The target is the Tol-pal system protein YbgF from Hyphomicrobiales.

Target sequence: MATLPPGGGPKDQYDLGYGYVLRKDYPLAEQTFRDFLRRYPGDRLALDAQYWLGESLFLQKNFREAADAFLVLTQKAGTNPKGADAFLRLGQSLAALNQKDMACASFAQVGARYPRASVNVKQAVEREQKRVHCL

Starting minibinder sequence: SEAEKKKRIRELKVEIKVLKELEKLFKAAKAAGDGENAETYKKGIRLAKKAIKEKQEELAEVKAS

This is the structural model for those sequences.
């Protein structure tokens, strides 16, 4: 039996999920981006979808699943700048789970792997390192 | 309660999974030979192993409770 795709292609599914993010409907955003990644794992928007999945989970304060989602992003990003954002959010998720040492290790990966990360990301890492007392 | 126990077991398993995958990521980075960051990766591996052990002990305690 053929299953017809709901809505359009990968762009339409992504735009649906991002619309839920804008409306702060993070449970629906999460579901929509999970469906995106299941249907279109090789699409050019897959890294962006993985990021918003993690962010939606994070904003729901589901830090365990957010950590898992951002870890996946760190594994797929390679040199993509979203890898820096992923290590930052992974660290924040781990800190929320009382995993201070591993949070600090994750924050340190931004400097180690993404030395040309934006000033905004680098400043956020420094603030987080101070907040959790990494030094 | 039994529901809270089952929930905590599931939560700890996810946390252990994340830590084990992080350890693999640090090991792969160290093996790739970035000498400038070698101490950062070695520290990450050590901390991941410690965190995994602590979480596995907590999991065992919850299962026994």
């Amino acid at each position: 039996m053929a299953t017809l795709p709901p809505g359009g292609g990968p762009k339409d599914q992504y735009d649906l999920g991002y619309g839920y993010v804008l409306r702060k409907d993070y449970p629906l955003a999460e579901q929509t981006f999970r469906d995106f990644l299941r249907r279109y794992p090789g699409d050019r928007l897959a890294l962006d979808a993985q990021y918003w999945l993690g962010e939606s989970l994070f904003l729901q304060k589901n830090f365990r699943e957010a950590a898992d989602a951002f870890l996946v992003l760190t594994q797929k990003a390679g040199t993509n700048p979203k890898g820096a954002d992923a290590f930052l959010r992974l660290g924040q998720s781990l800190a929320a789970l009382n995993q201070k040492d591993m949070a600090c290790a994750s924050f340190a990966q931004v400097g180690a792997r993404y030395p040309r990360a934006s000033v905004n990301v680098k400043q956020a890492v420094e603030r987080e390192q101070k907040r959790v007392h990494c030094l | 309660s039994e529901a809270e126990k089952k929930k905590r077991i599931r939560e700890l398993k996810v946390e252990i999974k994340v830590l084990k995958e992080l350890e693999k990521l640090f090991k792969a980075a160290k093996a790739a030979g970035d000498g400038e960051n070698a101490e950062t990766y070695k520290k990450g591996i050590r901390l991941a192993k410690k965190a995994i052990k602590e979480k596995q002990e907590e999991l065992a305690e919850v299962k026994a409770s």

All structures and changes in binding described here are computed predictions, not measurements.

## Design 1: N37D

The binder's loop residue N37 rests against target A112 and hydrogen-bonds to its backbone. What happens with N to D at position 37?

Prediction: The design scores far below the starting sequence, which remains the running best, and no reliable binding pose emerges. Aspartate's side chain cannot donate a hydrogen bond as asparagine's can, which may break the backbone link.

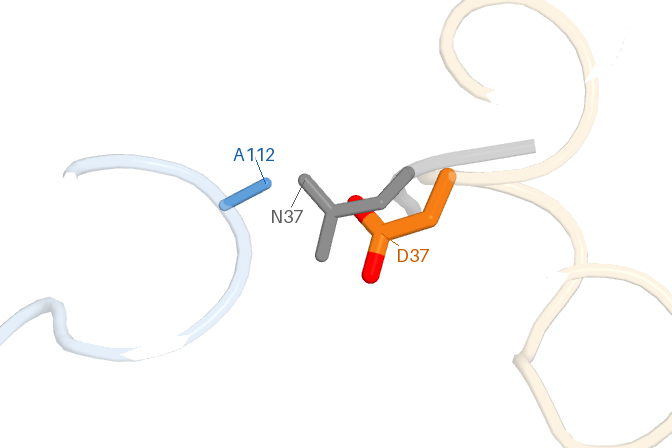
N37D overlaid on the earlier pose, with the old side chain in gray, the new one in orange and target A112 in blue. Each close-up shows one of several predicted models, with close polar atoms joined by dashes; the discussion ignores those that don't recur across predictions.

## Design 2: L22N and T40M

In the binder's first helix, L22 nestles against target L71, L90 and M102. In its second, T40 grazes target A108, Q109 and A112. What comes of L to N at position 22 with T to M at position 40?

Prediction: This pair scores far below the running best and cannot be placed reliably. A polar amide in a hydrophobic patch is a likely cause, though T40M may contribute.

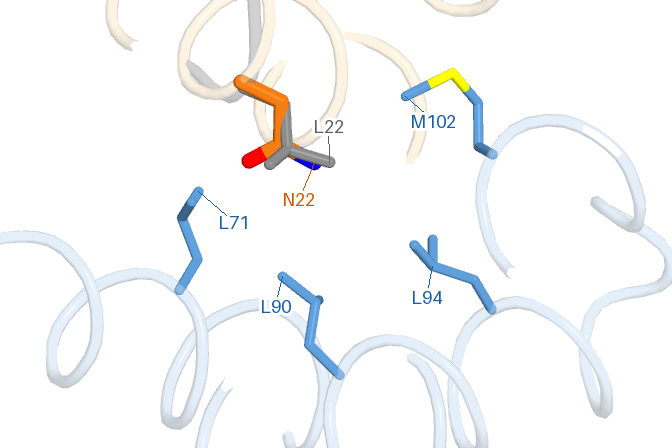
L22N overlaid on the earlier pose, among target L71, L90, L94 and M102.

## Design 3: E15W and Y41D

Binder E15 forms a salt bridge from the first helix to target R64, while Y41 on the second brushes target Q109, A112 and R113. How do E to W at position 15 and Y to D at position 41 fare?

Prediction: Together they score far below the running best, with no dependable pose. Losing either the charge pair or the tyrosine ring could be responsible.

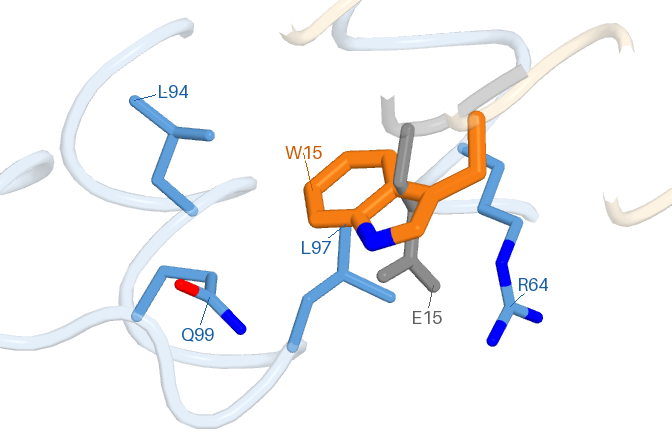
E15W with target R64, L94, L97 and Q99.

## Design 4: E15Y and K17Y

On the binder's first helix, E15 and K17 form salt bridges with target R64 and D68, respectively. What follows from E to Y at position 15 and K to Y at position 17?

Prediction: The result scores far below the running best, and its placement is uncertain. Neutral tyrosines can replace neither salt bridge, which may explain the drop.

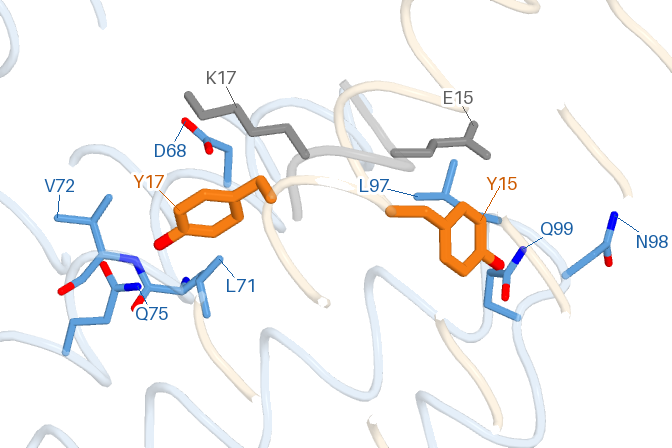
E15Y and K17Y overlaid on the earlier pose, with target residues including D68, L71 and L97.

## Design 5: E11I and L22R

Also on the first helix, binder E11 pairs with target R64, and binder L22 meets target L71, L90 and M102. What about E to I at position 11 with L to R at position 22?

Prediction: This design scores far below the running best and yields no trustworthy pose. Burying arginine's charge among hydrophobic residues is probably costly, but position 11 gives up its salt bridge at the same time.

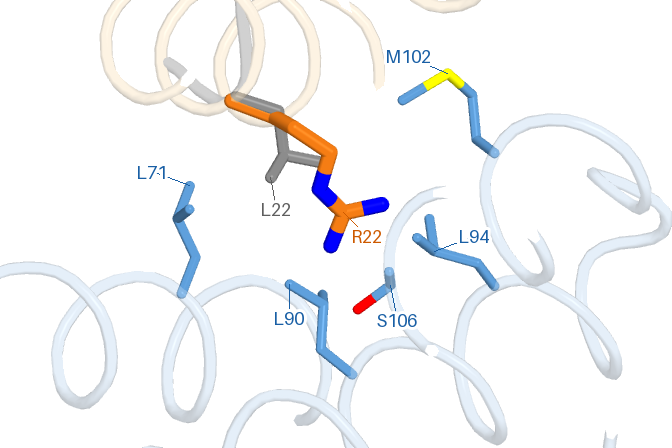
L22R overlaid on the earlier pose, near target L71, L90, L94 and M102.

## Design 6: E11D and D34F

Binder E11 reaches target R64, while D34 in the binder's loop only skims target A112. What is the effect of E to D at position 11 and D to F at position 34?

Prediction: The variant scores far below the running best, without a settled pose. The shorter acid may miss R64, or phenylalanine may disturb the loop.

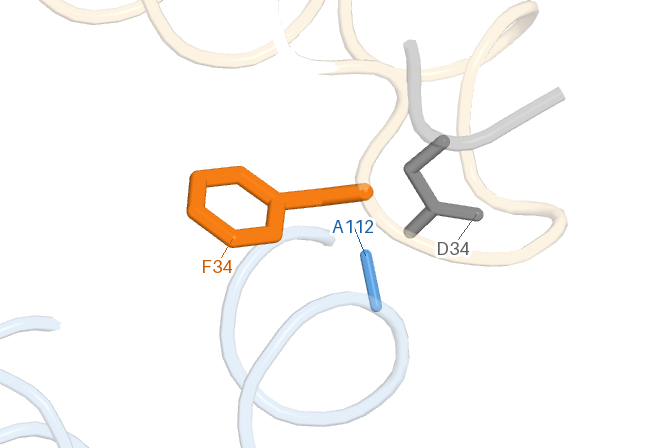
D34F overlaid on the earlier pose, beside target A112.

## Design 7: K30L

K30, on the binder's first helix, has no consistent contact with the target. Does K to L at position 30 matter?

Prediction: It scores far above the running best and takes its place, so L30 is carried forward. The leucine makes no steady contact either, but the pose shifts. Binder L22 now meets target L94, binder N37 meets target A108, and binder T40 meets target C104. Binder R8 and E11 lose their interactions with target R64.

Direct contacts at position 30 do not explain the gain. Leucine may steady the binder's own fold and so change how its helices face the target.

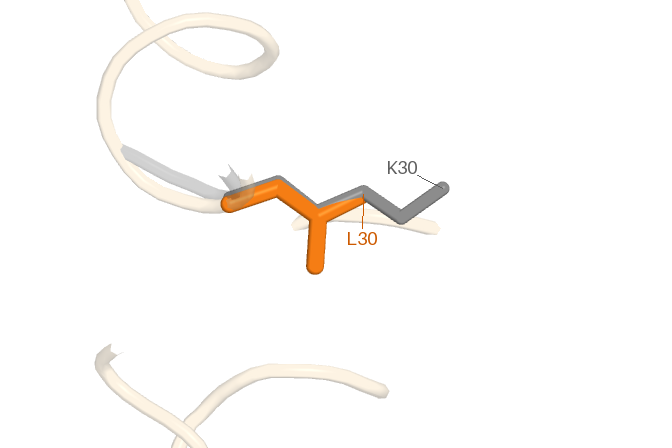
K30L with the old binder overlaid on the new pose and no target residue near enough to draw.

## Design 8: V14L

In the shifted pose, V14 on the binder's first helix has no lasting target contact. What does V to L at position 14 do?

Prediction: It scores about level with the running best and is not kept. Leucine reaches target R64, E65 and D68, and binder K17 and K43 gain salt bridges, but binder L47 loses target Q99 and M102. These changes may cancel out.

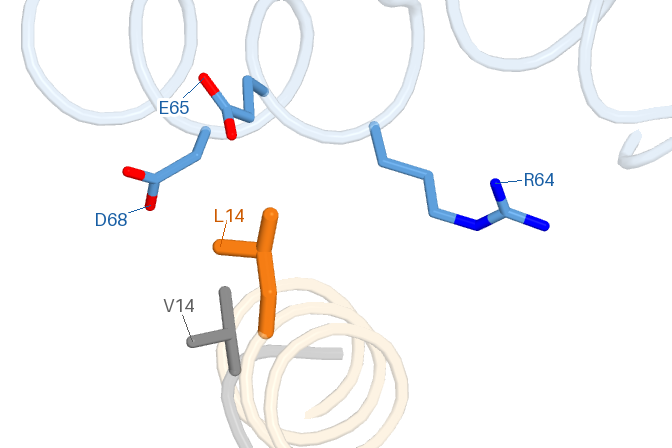
V14L with target R64, E65 and D68.

## Design 9: Y41R and A51Q

Binder Y41 now lies against target A105, A108 and Q109, hydrogen-bonding to the last. Farther along the binder's second helix, A51 has no regular target partner. How does the design respond to Y to R at position 41 and A to Q at position 51?

Prediction: It scores far below the running best, and the pose becomes uncertain. A flat ring plausibly covers the small target alanines better than a flexible, charged arginine, although A51Q cannot be ruled out.

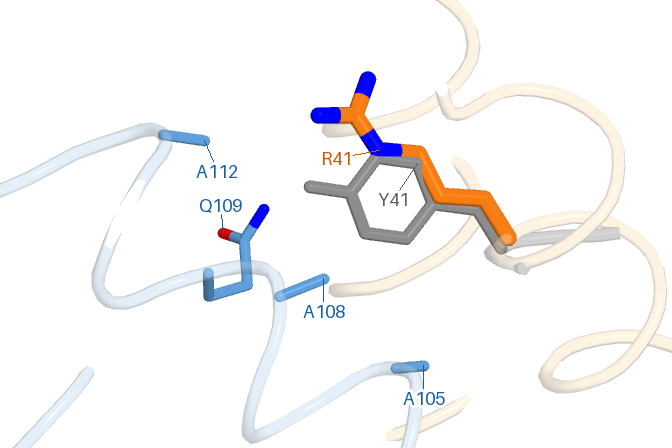
Y41R overlaid on the earlier pose, with target A105, A108, Q109 and A112.

## Design 10: G44A

G44, in the binder's second helix, lightly touches target D101, M102 and A105. What happens with G to A at position 44?

Prediction: The design scores roughly even with the running best, so glycine stays. The added methyl meets target M102 and binder E11 regains target R64, while binder L22 loses target L90 and M102. Contacts seem to be redistributed with little net benefit.

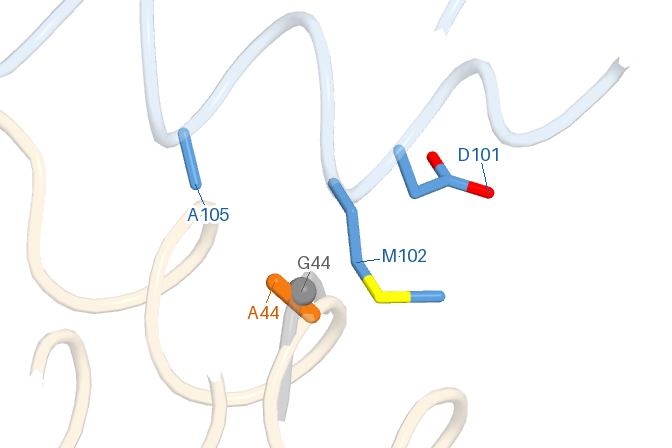
G44A with target D101, M102 and A105.

## Design 11: G44K

Starting from the same binder glycine, close to target D101, M102 and A105, what about G to K at position 44?

Prediction: Lysine scores far below the running best and leaves no reliable pose. It could in principle pair with target D101, but this spot appears to have room for a methyl and not for a long, charged chain.

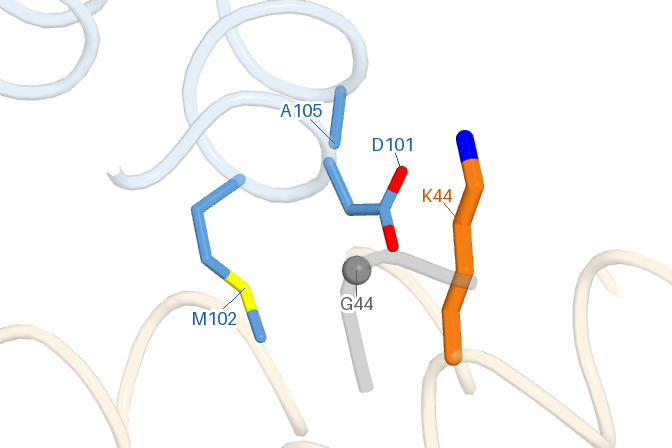
G44K with target D101, M102 and A105.

## Design 12: L19F and K43R

L19 on the binder's first helix touches target M102, and K43 on its second touches target D101. Where do L to F at position 19 and K to R at position 43 lead?

Prediction: The pair scores above the running best, and both mutations are carried forward with L30. Binder F19 spans target Q99 and M102, while binder R43 forms a salt bridge with target D101. Elsewhere, binder E11 recovers its bridge to target R64, and binder L22 loses target L71 and L90. The broader ring, the added charge pairing or both could account for the gain.

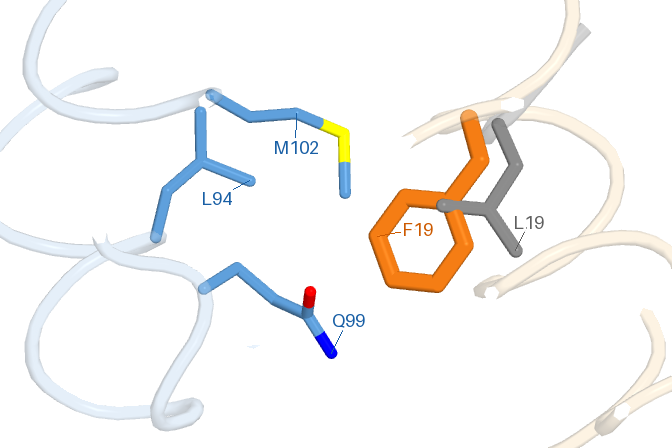
L19F with target L94, Q99 and M102.

## Design 13: K17Q and F19Y

Binder K17 has a salt bridge to target D68, and binder F19 leans on target Q99 and M102. What results from K to Q at position 17 and F to Y at position 19?

Prediction: This scores about the same as the running best, which stands. Tyrosine keeps the ring's contacts, while glutamine has no stable partner. Binder E11 and R43 also lose their salt bridges, and binder L47 gains target Q99 and M102. Either the extra packing compensates or these bridges count for little here.

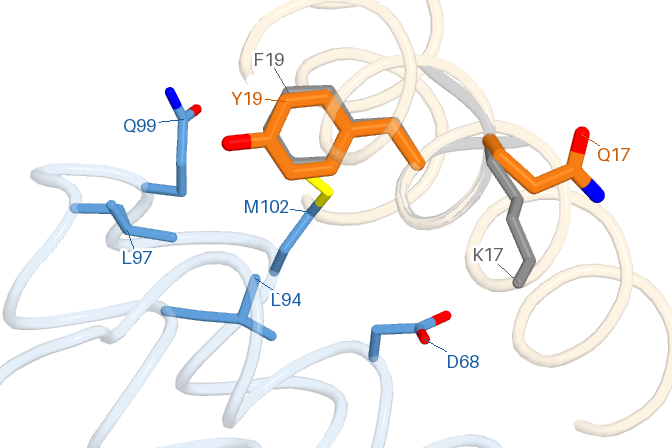
K17Q and F19Y with target residues including D68, Q99 and M102.

## Design 14: A48L

A48, on the binder's second helix, sits against target M102. How does A to L at position 48 compare?

Prediction: Leucine scores below the running best. It still touches M102, but binder F26 trades that methionine for target S106. The larger side chain may crowd a surface that several binder residues share.

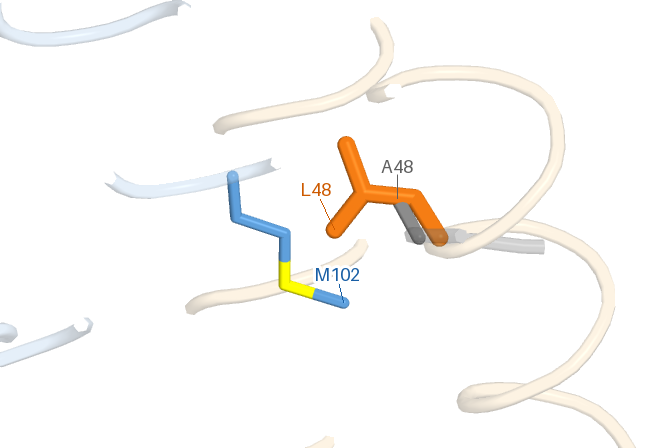
A48L beside target M102.

## Design 15: F19Y and L47V

Binder F19 contacts target Q99 and M102, and L47 on the binder's second helix contacts target D101. What do F to Y at position 19 and L to V at position 47 change?

Prediction: The design scores on a par with the running best and is not adopted. Tyrosine retains both partners, and valine keeps target D101 while adding M102. Both swaps seem conservative enough to preserve the packing.

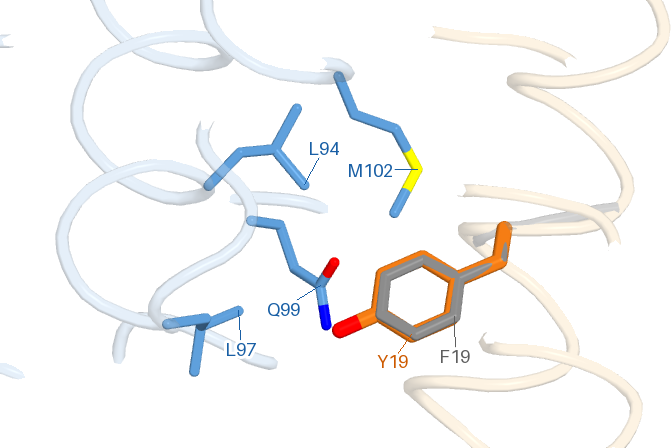
F19Y with target L94, L97, Q99 and M102.

## Design 16: T40L and R43E

Binder T40 rests on target C104 and A105, while binder R43 pairs with target D101. What follows from T to L at position 40 and R to E at position 43?

Prediction: The combination scores below the running best. Leucine contacts target A108 instead, and glutamate has no steady contact. Repulsion from the acidic D101 is a reasonable explanation, though added bulk at position 40 may matter too.

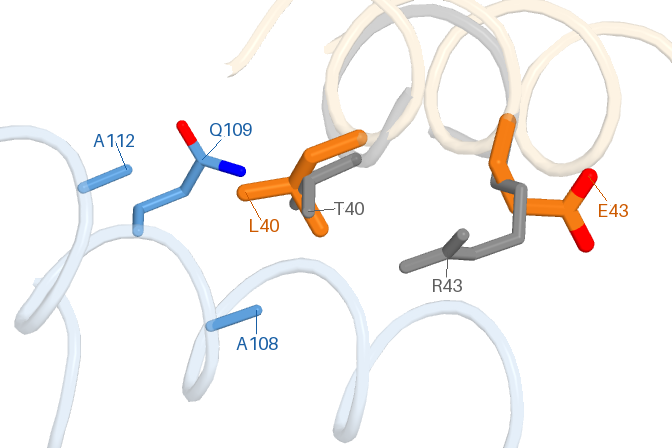
T40L and R43E with the old binder overlaid on the new pose, near target A108, Q109 and A112.

## Design 17: F19Q and F26M

On the binder's first helix, F19 touches target Q99 and M102, and F26 touches target M102 and A105. How do F to Q at position 19 and F to M at position 26 fare?

Prediction: They score far below the running best. Binder Q19 hydrogen-bonds to target Q99 and still touches M102, while binder M26 keeps only target A105. The hydrogen bond apparently cannot make up for losing two aromatic rings around the target methionine, though neither mutation is tested alone.

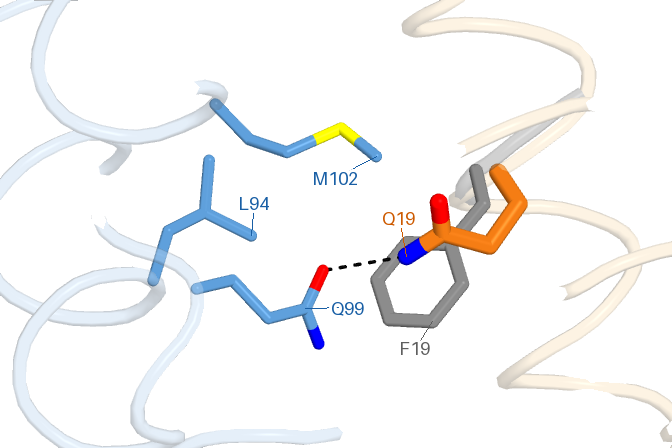
F19Q with target L94, Q99 and M102.

## What the predictions favor

The best overall is design 12, which carries L19F, K30L and K43R and scores far above the start in predicted binding.

Final sequence: SEAEKKKRIRELKVEIKVFKELEKLFKAALAAGDGENAETYKRGIRLAKKAIKEKQEELAEVKAS

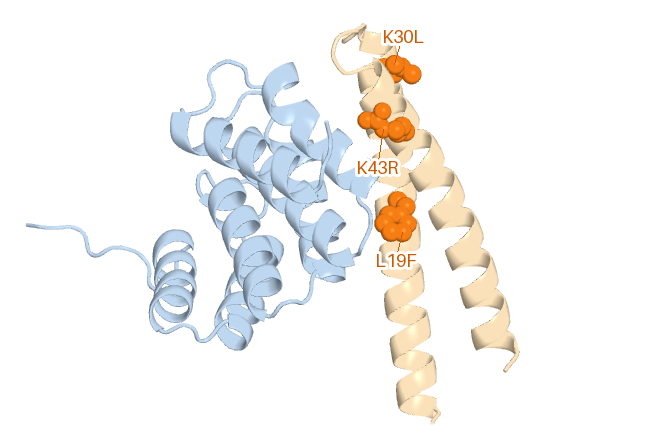
The final complex, with the target in pale blue, the binder in pale orange and the mutated side chains F19, L30 and R43 as orange spheres.

The predictions favor hydrophobic cover around target M102, supplied by binder F19, L22, F26 and a small A48. Position 19 appears to accept tyrosine as well. Nearby, they favor binder Y41 across target A105, A108 and Q109, glycine or alanine at position 44, and asparagine over aspartate at position 37. Leucine at binder position 30 gives the largest predicted gain despite having no steady target contact.

Around this core, the favored design matches charges: binder E11 and E15 face target R64, binder K17 faces target D68, and binder R43 faces target D101. Not every bridge seems essential, since a design with Q17 holds level.

The predictions argue against aspartate at binder position 37, lysine at 44 and leucine at 48. With less certainty, because the mutations come in pairs, they also disfavor a polar or charged residue at 22, an aromatic in place of E15, an acid at 43, and removing the ring at 41 or those at 19 and 26 together.